# Side-chain preferences of a minibinder against elongation factor P

An exposed β-strand beside a glycine-rich loop poses an awkward chemical problem. A binder must satisfy backbone groups that would otherwise hydrogen-bond to water, while covering nonpolar side chains that lie among charged ones. Such a site on elongation factor P from Rhodococcus jostii was the target of the 64-residue minibinder examined here. All structures and binding effects below were predicted by computation, and none is an experimental finding.

Target sequence: MASTSDFKNGLVLQIEGQLWTIIEFQHVKPGKGPAFVRTKLKNVLSGKVVDKTFNAGVKVETATVDRRDMTYLYHDGTDYIFMDGDTYDQISISEATVGDGARFMLENMAVQVATHEDVPLFVELPVTVELVVQHTDPGLQGDRSTGGTKPATLETGAEINVPLFINTGDKLKVDSRDGNYLGRVNS

Starting binder sequence: ENFIFELTSEQWDEFMELFEAWDEYDDDSEEGKEAYETLMRKLREFAEENPSFEAFIKKFEEAQ

The two are predicted to dock like this:
């Protein structure tokens, strides 16, 4: 429980079974009328932002969202298996909870796992991941090539668009959030 | 009583404009009375769509 006087950016509120992070708040203390607090709240799961206003002094349920550094081990056919780097404890996280980011996960990749009361909420990959091109067609002659990009299949199975000079076997930097090609890893 | 409500950014701006206009005038002035009536009319419009605004309106009335 927190009162509005305890509000701060990063505080997680529990409202009607959902978790919301305070990203902005403003106390309004008028010369006339009631005091209240306007907030911008970000839904922990969906990422949607809403404005909510509370009367000053109201108490609201709070929650802790813990982030742990973990290593992705393997997919067992049903779940993704992660290991804590310090304790070596393993946890299973469902495909639904890992979501689209799974297509950029390599075994032994470092991730952060966010939990609430030991229940996994989401997995965060590094913003930049390094992945090898498993297959892409040669980007030969410019006279018959489409645009400046072509599809490539990465070693994880993900498909992204890459410049025509990229070859099968090249190691790439990829933005794990949207799959954008960021550059080639040389060395 | 607890009240939690949502306004769009446009509704919030409209509310704050009316609220600040009311706050600038003396309660006894003609302008202050008109500003209060305009503010309360707007709040009652919001309450038609969201009954939780009734508790907020009541706090305003009690603060007068």
């Amino acid at each position: 429980m927190a009162s509005t006087s305890d509000f701060k950016n990063g505080l997680v509120l529990q409202i009607e079974g959902q978790l919301w992070t305070i990203i902005e708040f403003q106390h309004v203390k008028p010369g006339k009328g009631p005091a209240f607090v306007r907030t911008k709240l970000k839904n922990v799961l969906s990422g949607k932002v809403v404005d909510k206003t509370f009367n000053a002094g109201v108490k609201v349920e709070t929650a802790t969202v813990d982030r742990r550094d973990m290593t992705y081990l393997y997919h067992d056919g049903t779940d993704y298996i992660f290991m804590d780097g310090d304790t070596y404890d393993q946890i299973s996280i469902s495909e639904a909870t890992v979501g689209d980011g799974a297509r950029f996960m390599l075994e032994n990749m470092a991730v952060q796992v966010a939990t609430h009361e030991d229940v996994p909420l989401f997995v965060e990959l590094p913003v930049t991941v390094e992945l090898v091109v498993q297959h892409t067609d040669p980007g030969l002659q410019g006279d018959r090539s489409t645009g400046g990009t072509k599809p490539a299949t990465l070693e994880t199975g993900a498909e992204i668009n890459v410049p025509l000079f990229i070859n099968t076997g090249d190691k790439l930097k990829v933005d794990s959030r949207d799959g954008n090609y960021l550059g080639r890893v040389n060395s | 009583e607890n009240f939690i409500f949502e306004l769009t950014s446009e509704q919030w701006d409209e509310f704050m404009e009316l609220f600040e206009a009311w706050d600038e005038y003396d309660d006894d002035s003609e302008e202050g009375k008109e500003a209060y009536e305009t503010l309360m009319r707007k709040l009652r419009e919001f309450a038609e769509e969201n009954p939780s605004f009734e508790a907020f309106i009541k706090k305003f009335e009690e603060a007068q």

In the starting model, the binder's strand ran alongside target residues Lys52 to Asn55. Its first and third helices met the target's Phe36 and the loop spanning Pro30 to Ala35. Each step mutated the best design so far, called the parent.

## 1. Tryptophan 12 to methionine

Mutating tryptophan 12 to methionine in the first helix was predicted to leave binding about the same, and the parent was kept. Methionine still touched target Phe36 and Arg38 but no longer reached Thr53. Elsewhere, some packing was lost while binder Ser9 gained hydrogen bonds to target Asp51, so gains may have offset losses.

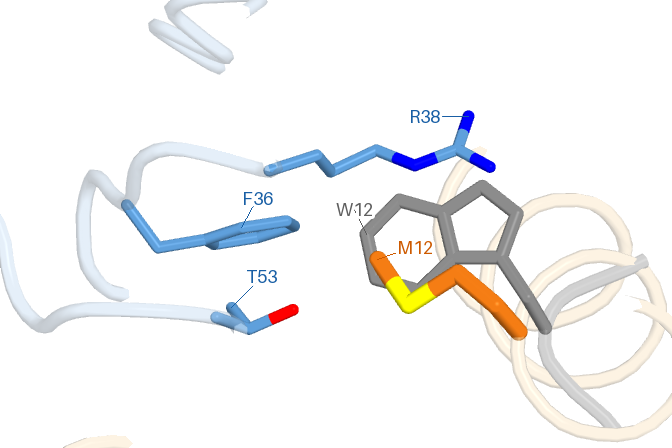
Tryptophan 12 to methionine, with the old side chain in gray, the new one in orange, and target Phe36, Arg38 and Thr53 in blue. Here and below, any dashes link polar atoms that lie close in one sampled model; the text goes by what most predictions agree on, which may be fewer bonds.

## 2. Isoleucine 4 to glutamate and phenylalanine 19 to aspartate

Together, isoleucine 4 to glutamate and phenylalanine 19 to aspartate were predicted to diminish binding, and both were discarded. In the parent, Ile4 on the strand lay against target Lys52 and Phe54, while Phe19 on the first helix covered target Pro30. The mutant could not be placed reliably. Charges at these nonpolar contacts were plausibly costly, although neither mutation was tested alone.

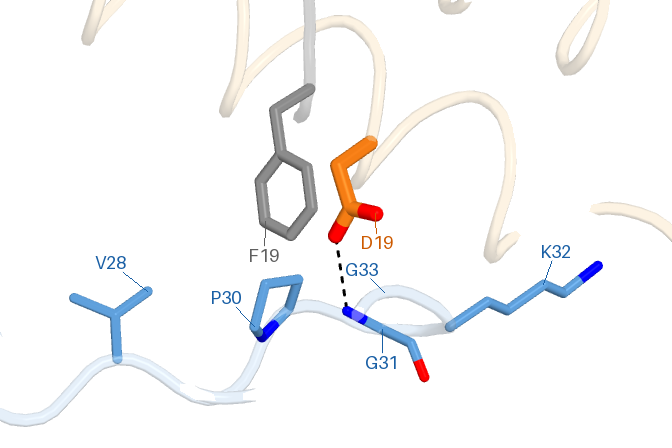
Phenylalanine 19 to aspartate, shown with target Val28 and Pro30 through Gly33.

## 3. Isoleucine 57 to valine

Predicted binding hardly moved when isoleucine 57 was mutated to valine, so the parent remained. This third-helix residue had no persistent contact with the target, which may explain why removing one carbon mattered little. The mutant's position on the target was too uncertain to interpret.

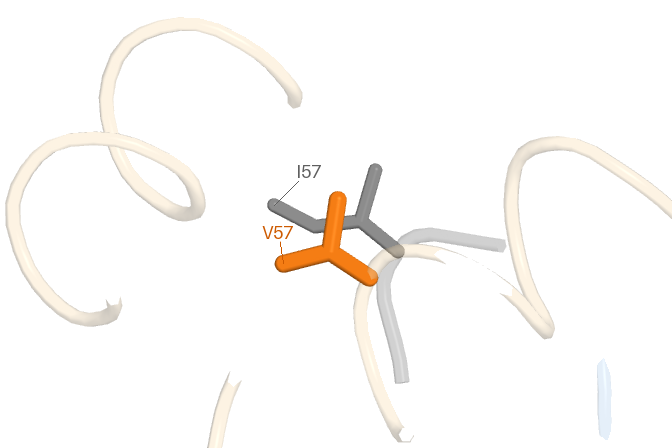
Isoleucine 57 to valine, with no target residue near enough to be drawn.

## 4. Phenylalanine 3 to serine

Phenylalanine 3 to serine had no appreciable effect on predicted binding and was not adopted. On the binder's strand, Phe3 had rested against target Phe54 and Asn55, with a backbone hydrogen bond to the latter. Serine could in principle retain that bond, but no dependable arrangement of the complex emerged to explain why losing the ring was tolerated.

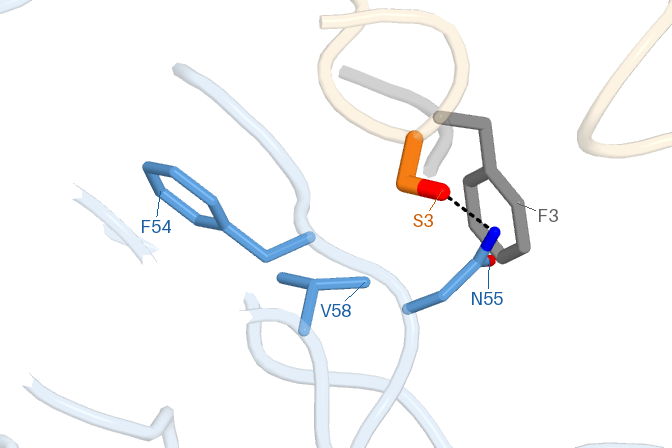
Phenylalanine 3 to serine beside target Phe54, Asn55 and Val58.

## 5. Tryptophan 12 to tyrosine

With tryptophan 12 mutated to tyrosine, binding was predicted to stay level, and the parent again stood. The model left unresolved whether the smaller ring preserved the contacts with target Phe36, Arg38 and Thr53. Taken with step 1, the result suggested that this position did not specifically require tryptophan.

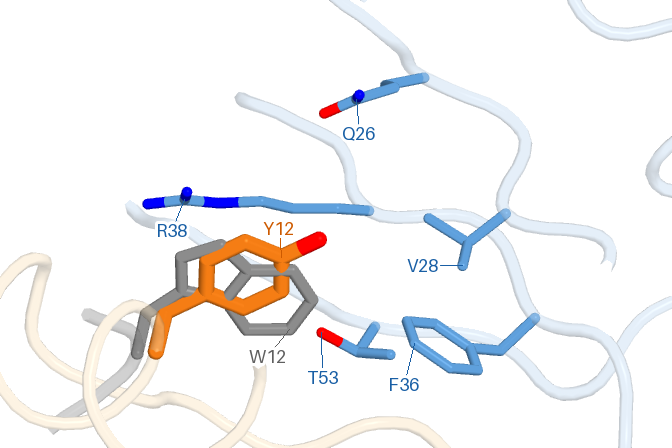
Tryptophan 12 to tyrosine among target Gln26, Val28, Phe36, Arg38 and Thr53.

## 6. Phenylalanine 60 to leucine

Phenylalanine 60 to leucine, in the third helix, was predicted to boost binding greatly, and this mutant became the parent. The ring had pressed against target Gly33 and Pro34, which leucine only grazed. Binder Phe3 now reached target Pro34 and binder Asp23 met target Pro30 and Gly31, although binder Ala63 lost target Gly33. The smaller side chain may have let the target loop settle against other parts of the binder.

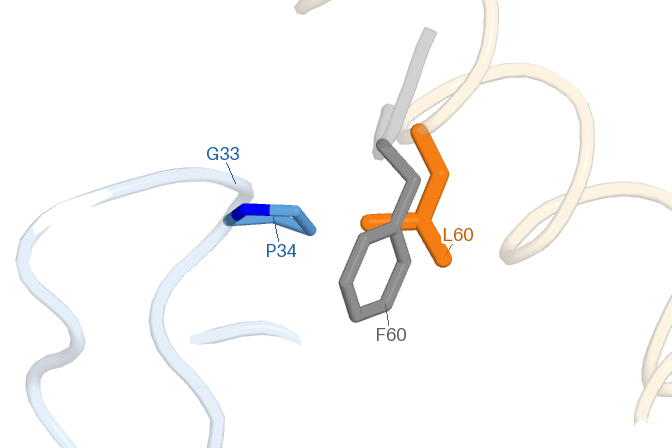
Phenylalanine 60 to leucine next to target Gly33 and Pro34.

## 7. Glutamate 1 to asparagine

Mutating glutamate 1 to asparagine probably diminished predicted binding, and the change was dropped. At the binder's amino terminus, either residue merely brushed target Asn55. A negative charge was removed, but the contacts offered no explanation for the apparent decline.

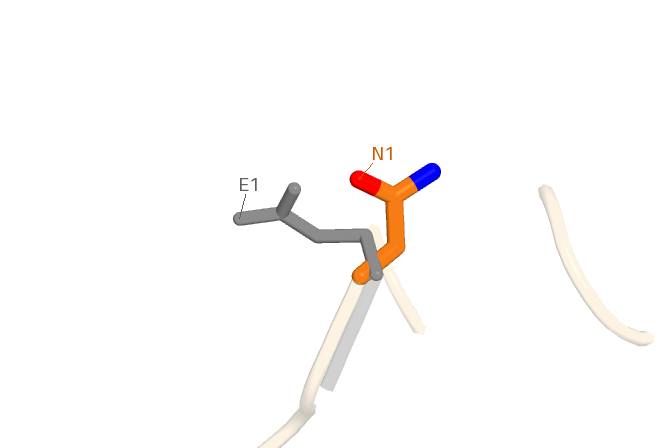
Glutamate 1 to asparagine, with no target residue close enough to appear.

## 8. Alanine 21 to lysine and tryptophan 22 to tyrosine

The combination of alanine 21 to lysine and tryptophan 22 to tyrosine was predicted to be roughly neutral for binding, leaving the parent in place. Both lay in the first helix, where neither residue at position 21 steadily engaged the target. Binder Tyr22 preserved the backbone hydrogen bond and packing with target Lys32 but gave up target Gly33, so the hold on that lysine survived a smaller ring.

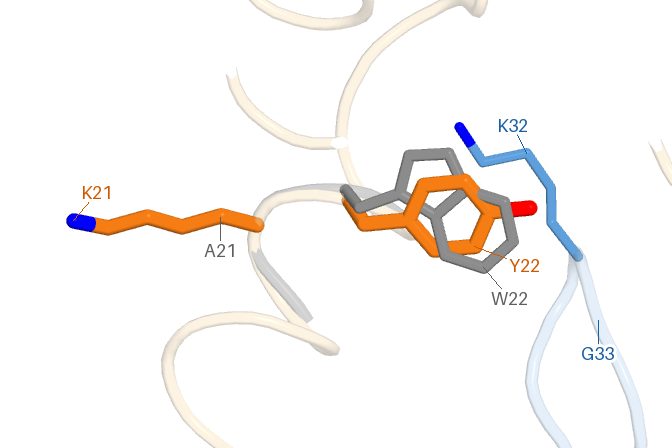
Tryptophan 22 to tyrosine and alanine 21 to lysine, with target Lys32 and Gly33.

## 9. Threonine 8 to aspartate and lysine 59 to alanine

Binding was predicted to diminish when threonine 8 to aspartate accompanied lysine 59 to alanine, and neither was retained. Binder Asp8, in the loop after the strand, lay at the fringe of target Arg38 and Asp51, while binder Ala59 still touched target Pro34. Repulsion between the two aspartates or loss of the long lysine side chain could have been responsible, but their effects could not be separated.

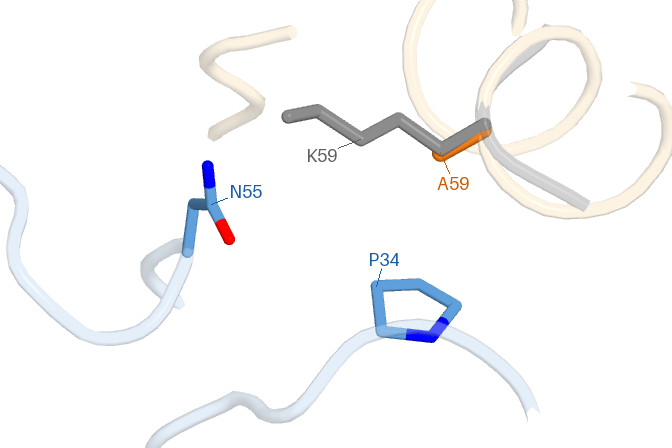
Lysine 59 to alanine near target Pro34 and Asn55.

## 10. Tryptophan 22 to tyrosine

On its own, tryptophan 22 to tyrosine was predicted to boost binding slightly, and it was carried forward. As in step 8, tyrosine held target Lys32 and relinquished Gly33, and no new contact accounted for the gain. Comparing the two steps suggested that lysine at binder position 21 had cancelled a small benefit.

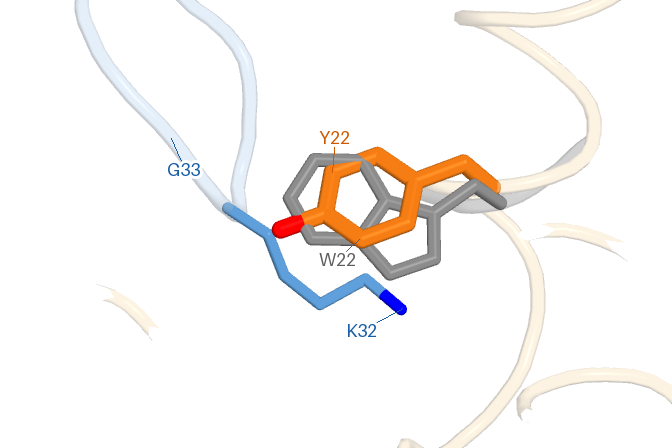
Tryptophan 22 to tyrosine beside target Lys32 and Gly33.

## 11. Isoleucine 4 to tyrosine

Isoleucine 4 to tyrosine was predicted to diminish binding sharply and was rejected. Tyrosine kept the contacts with target Lys52 and Phe54 and added a hydrogen bond to target Glu16. However, the neighbouring binder Phe3 lost its packing against target Pro34, Phe36 and Phe54. The bulky ring may have unseated the strand, at a cost that the new bond could not repay.

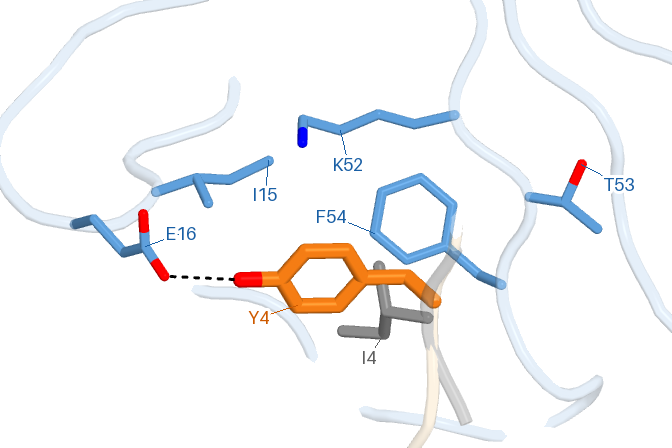
Isoleucine 4 to tyrosine with target Ile15, Glu16 and Lys52 through Phe54.

## 12. Isoleucine 4 to tryptophan

Mutating isoleucine 4 to tryptophan also greatly diminished predicted binding, so isoleucine stayed. Tryptophan touched target Lys52 but missed Phe54, and binder Phe3 again lost target Pro34. Both aromatic substitutions thus pointed to a preference for a compact side chain here, with β-branched isoleucine being well suited to a strand.

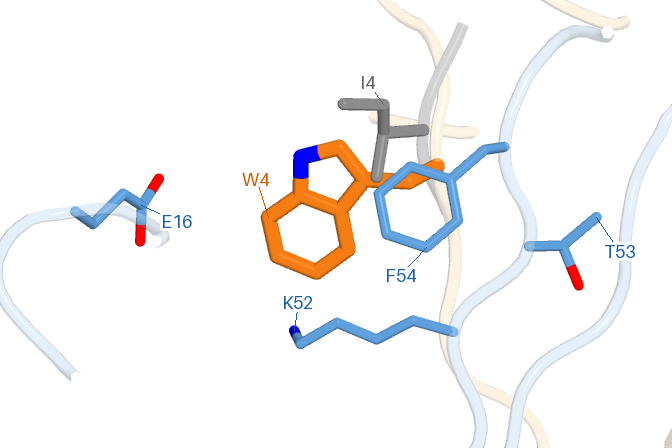
Isoleucine 4 to tryptophan with target Glu16, Lys52, Thr53 and Phe54.

## 13. Asparagine 2 to phenylalanine and phenylalanine 19 to methionine

Asparagine 2 to phenylalanine, paired with phenylalanine 19 to methionine, was predicted to diminish binding, and the parent was retained. Near the binder's terminus, Phe2 added target Asn55 to the existing contact with Val58. Binder Phe19 had by now spanned target Pro30 and Phe36, whereas methionine reached only Pro30. Losing that bridge was a plausible cause, though position 2 may also have contributed.

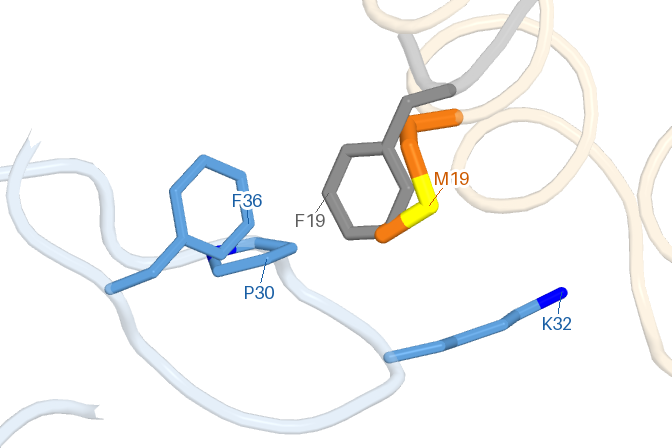
Phenylalanine 19 to methionine near target Pro30, Lys32 and Phe36.

## 14. Leucine 7 to asparagine and serine 9 to glutamine

Leucine 7 to asparagine and serine 9 to glutamine jointly diminished predicted binding and were set aside. Both original residues had only skimmed the target. Binder Asn7 paired with the backbone of target Asp51 and hydrogen-bonded to target Thr53, while binder Gln9 bonded to target Arg38. Meanwhile, binder Ile4 and Trp12 lost packing with target Lys52 and Thr53, respectively. Because polar groups must shed water to pair, the new bonds may have yielded too little to compensate.

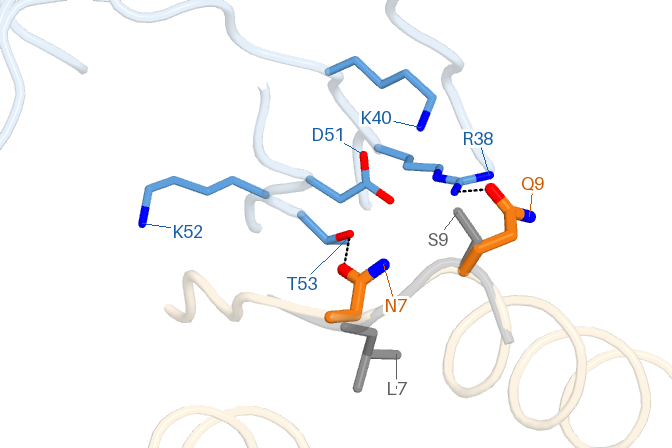
Leucine 7 to asparagine and serine 9 to glutamine, with target Arg38, Lys40 and Asp51 through Thr53.

## 15. Phenylalanine 15 to leucine and aspartate 27 to alanine

Combining phenylalanine 15 to leucine with aspartate 27 to alanine was predicted to diminish binding severely, and both were discarded. On the first helix, leucine failed to maintain the ring's contact with target Phe36. In the following loop, alanine touched target Lys32 but could not form the former salt bridge. An aromatic contact and a charge pair vanished together, so either or both could have mattered.

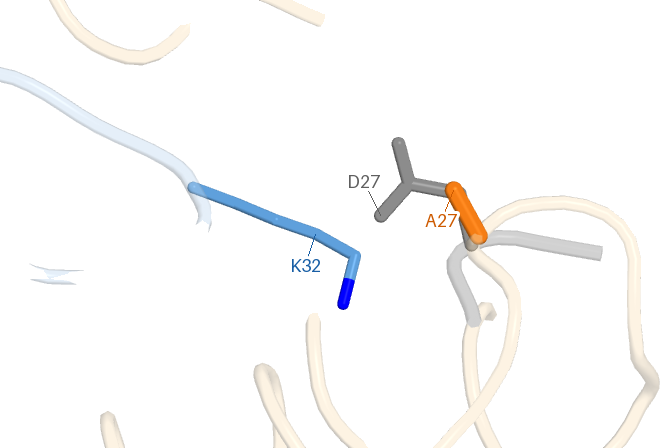
Aspartate 27 to alanine beside target Lys32.

## 16. Glutamate 14 to lysine and tyrosine 25 to arginine

Little change in binding was predicted for glutamate 14 to lysine with tyrosine 25 to arginine, and the parent stood. Binder position 14, on the first helix, made no lasting target contact in either form. Loop position 25 bonded to target Lys32 through its backbone before and after, which may explain why a very different side chain was tolerated.

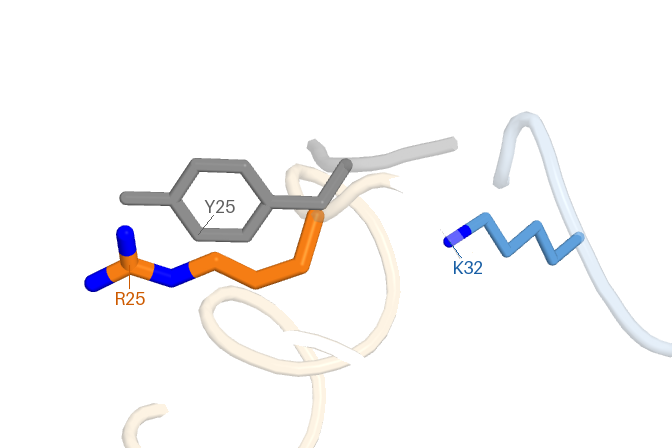
Tyrosine 25 to arginine next to target Lys32.

## 17. Asparagine 2 to aspartate

Asparagine 2 to aspartate left predicted binding essentially unchanged and was not kept. The two similarly shaped residues both rested on target Val58, suggesting that this peripheral contact was indifferent to the added charge.

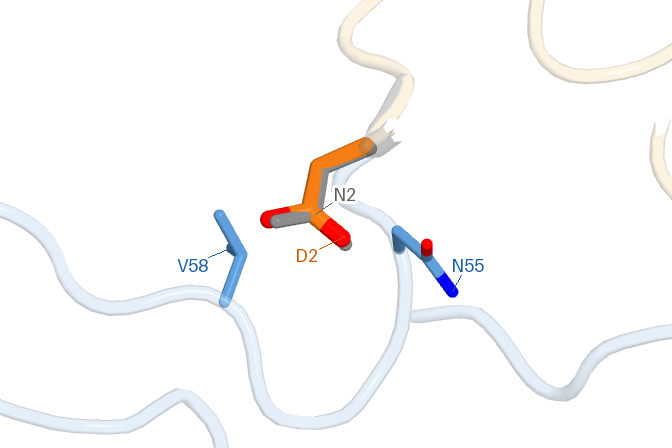
Asparagine 2 to aspartate with target Asn55 and Val58.

## 18. Tryptophan 12 to methionine and aspartate 23 to asparagine

Tryptophan 12 to methionine and aspartate 23 to asparagine were together predicted to boost binding, and both entered the parent. Methionine retained only target Arg38, but binder Met16 now also met that arginine, binder Glu6 reached target Val50, and binder Ser9 hydrogen-bonded to target Asp51. Binder Asn23 preserved the bonds to the backbone of target Gly31 and Lys32, while its packing shifted from Pro30 to Lys32. Methionine alone had been neutral in step 1, but in a different parent, so the gain could not be assigned to either mutation.

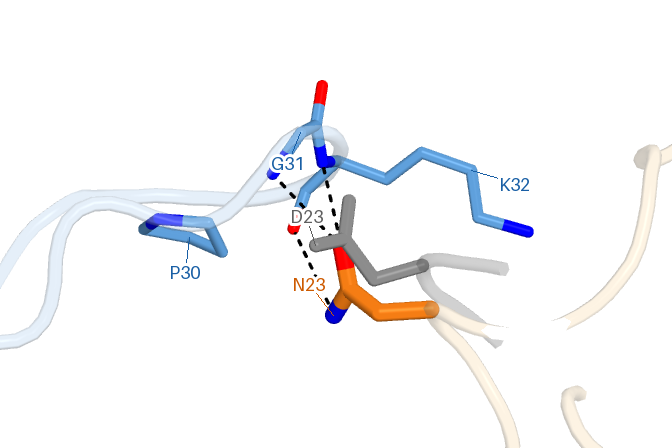
Aspartate 23 to asparagine alongside target Pro30, Gly31 and Lys32.

## 19. Phenylalanine 19 to leucine

Phenylalanine 19 to leucine was predicted to diminish binding steeply, and the parent was kept. Leucine still touched target Pro30 and Phe36, although binder Glu6 lost target Val50 and binder Lys59 lost target Asn55. These modest changes did not readily explain so large an effect. A flat ring may fit against proline and phenylalanine better than a branched chain, an inference consistent with the aspartate and methionine variants in steps 2 and 13.

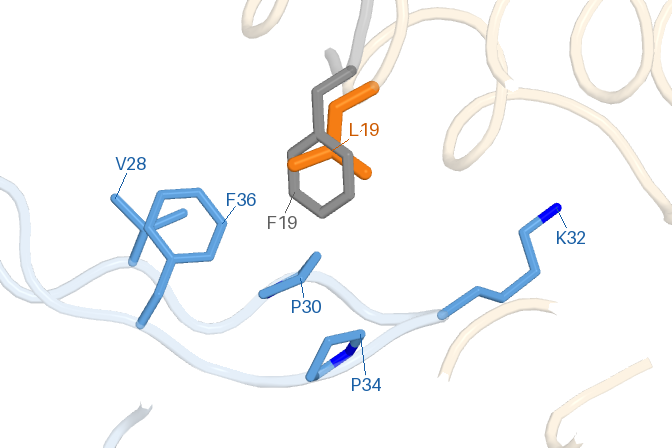
Phenylalanine 19 to leucine among target Val28, Pro30, Lys32, Pro34 and Phe36.

## The resulting design and the preferences of the site

The best design arose in step 18 and carried phenylalanine 60 to leucine, tryptophan 22 to tyrosine, tryptophan 12 to methionine and aspartate 23 to asparagine. It was predicted to bind far better than the starting design, with moderate confidence in the modelled interface.

Final binder sequence: ENFIFELTSEQMDEFMELFEAYNEYDDDSEEGKEAYETLMRKLREFAEENPSFEAFIKKLEEAQ

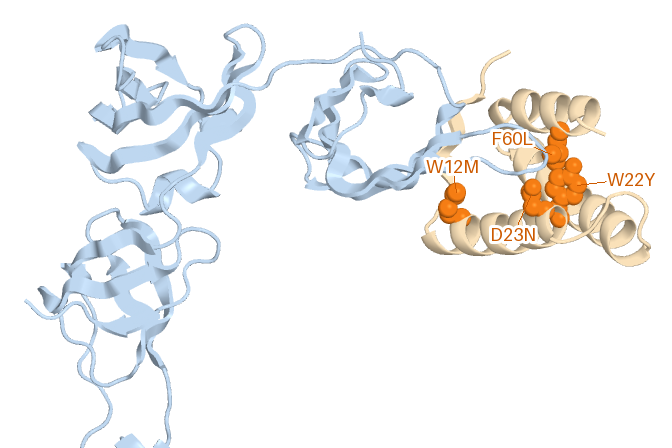
The whole final complex, with the target in pale blue, the binder in pale orange and side chains that differ from the start as orange spheres.

The predictions favored a binder strand whose residues 3, 5 and 7 paired with the backbone of target Asn55, Thr53 and Asp51, with compact, nonpolar isoleucine at binder position 4. On the first helix, they favored phenylalanine at 19 across target Pro30 and Phe36, and possibly at 15, which was changed only in a pair. Flexible methionines at binder positions 12 and 16 lay against target Arg38.

Around target Lys32, the favored arrangement combined the binder's Tyr22, a side chain at 23 able to hydrogen-bond to the loop backbone, the backbone of 25 and an acidic residue at 27. Near target Gly33 and Pro34, leucine was strongly preferred to phenylalanine at binder position 60. The predictions argued against large aromatics at binder position 4, removal of the ring at 19, and extra hydrogen bonds obtained at the expense of the strand's packing.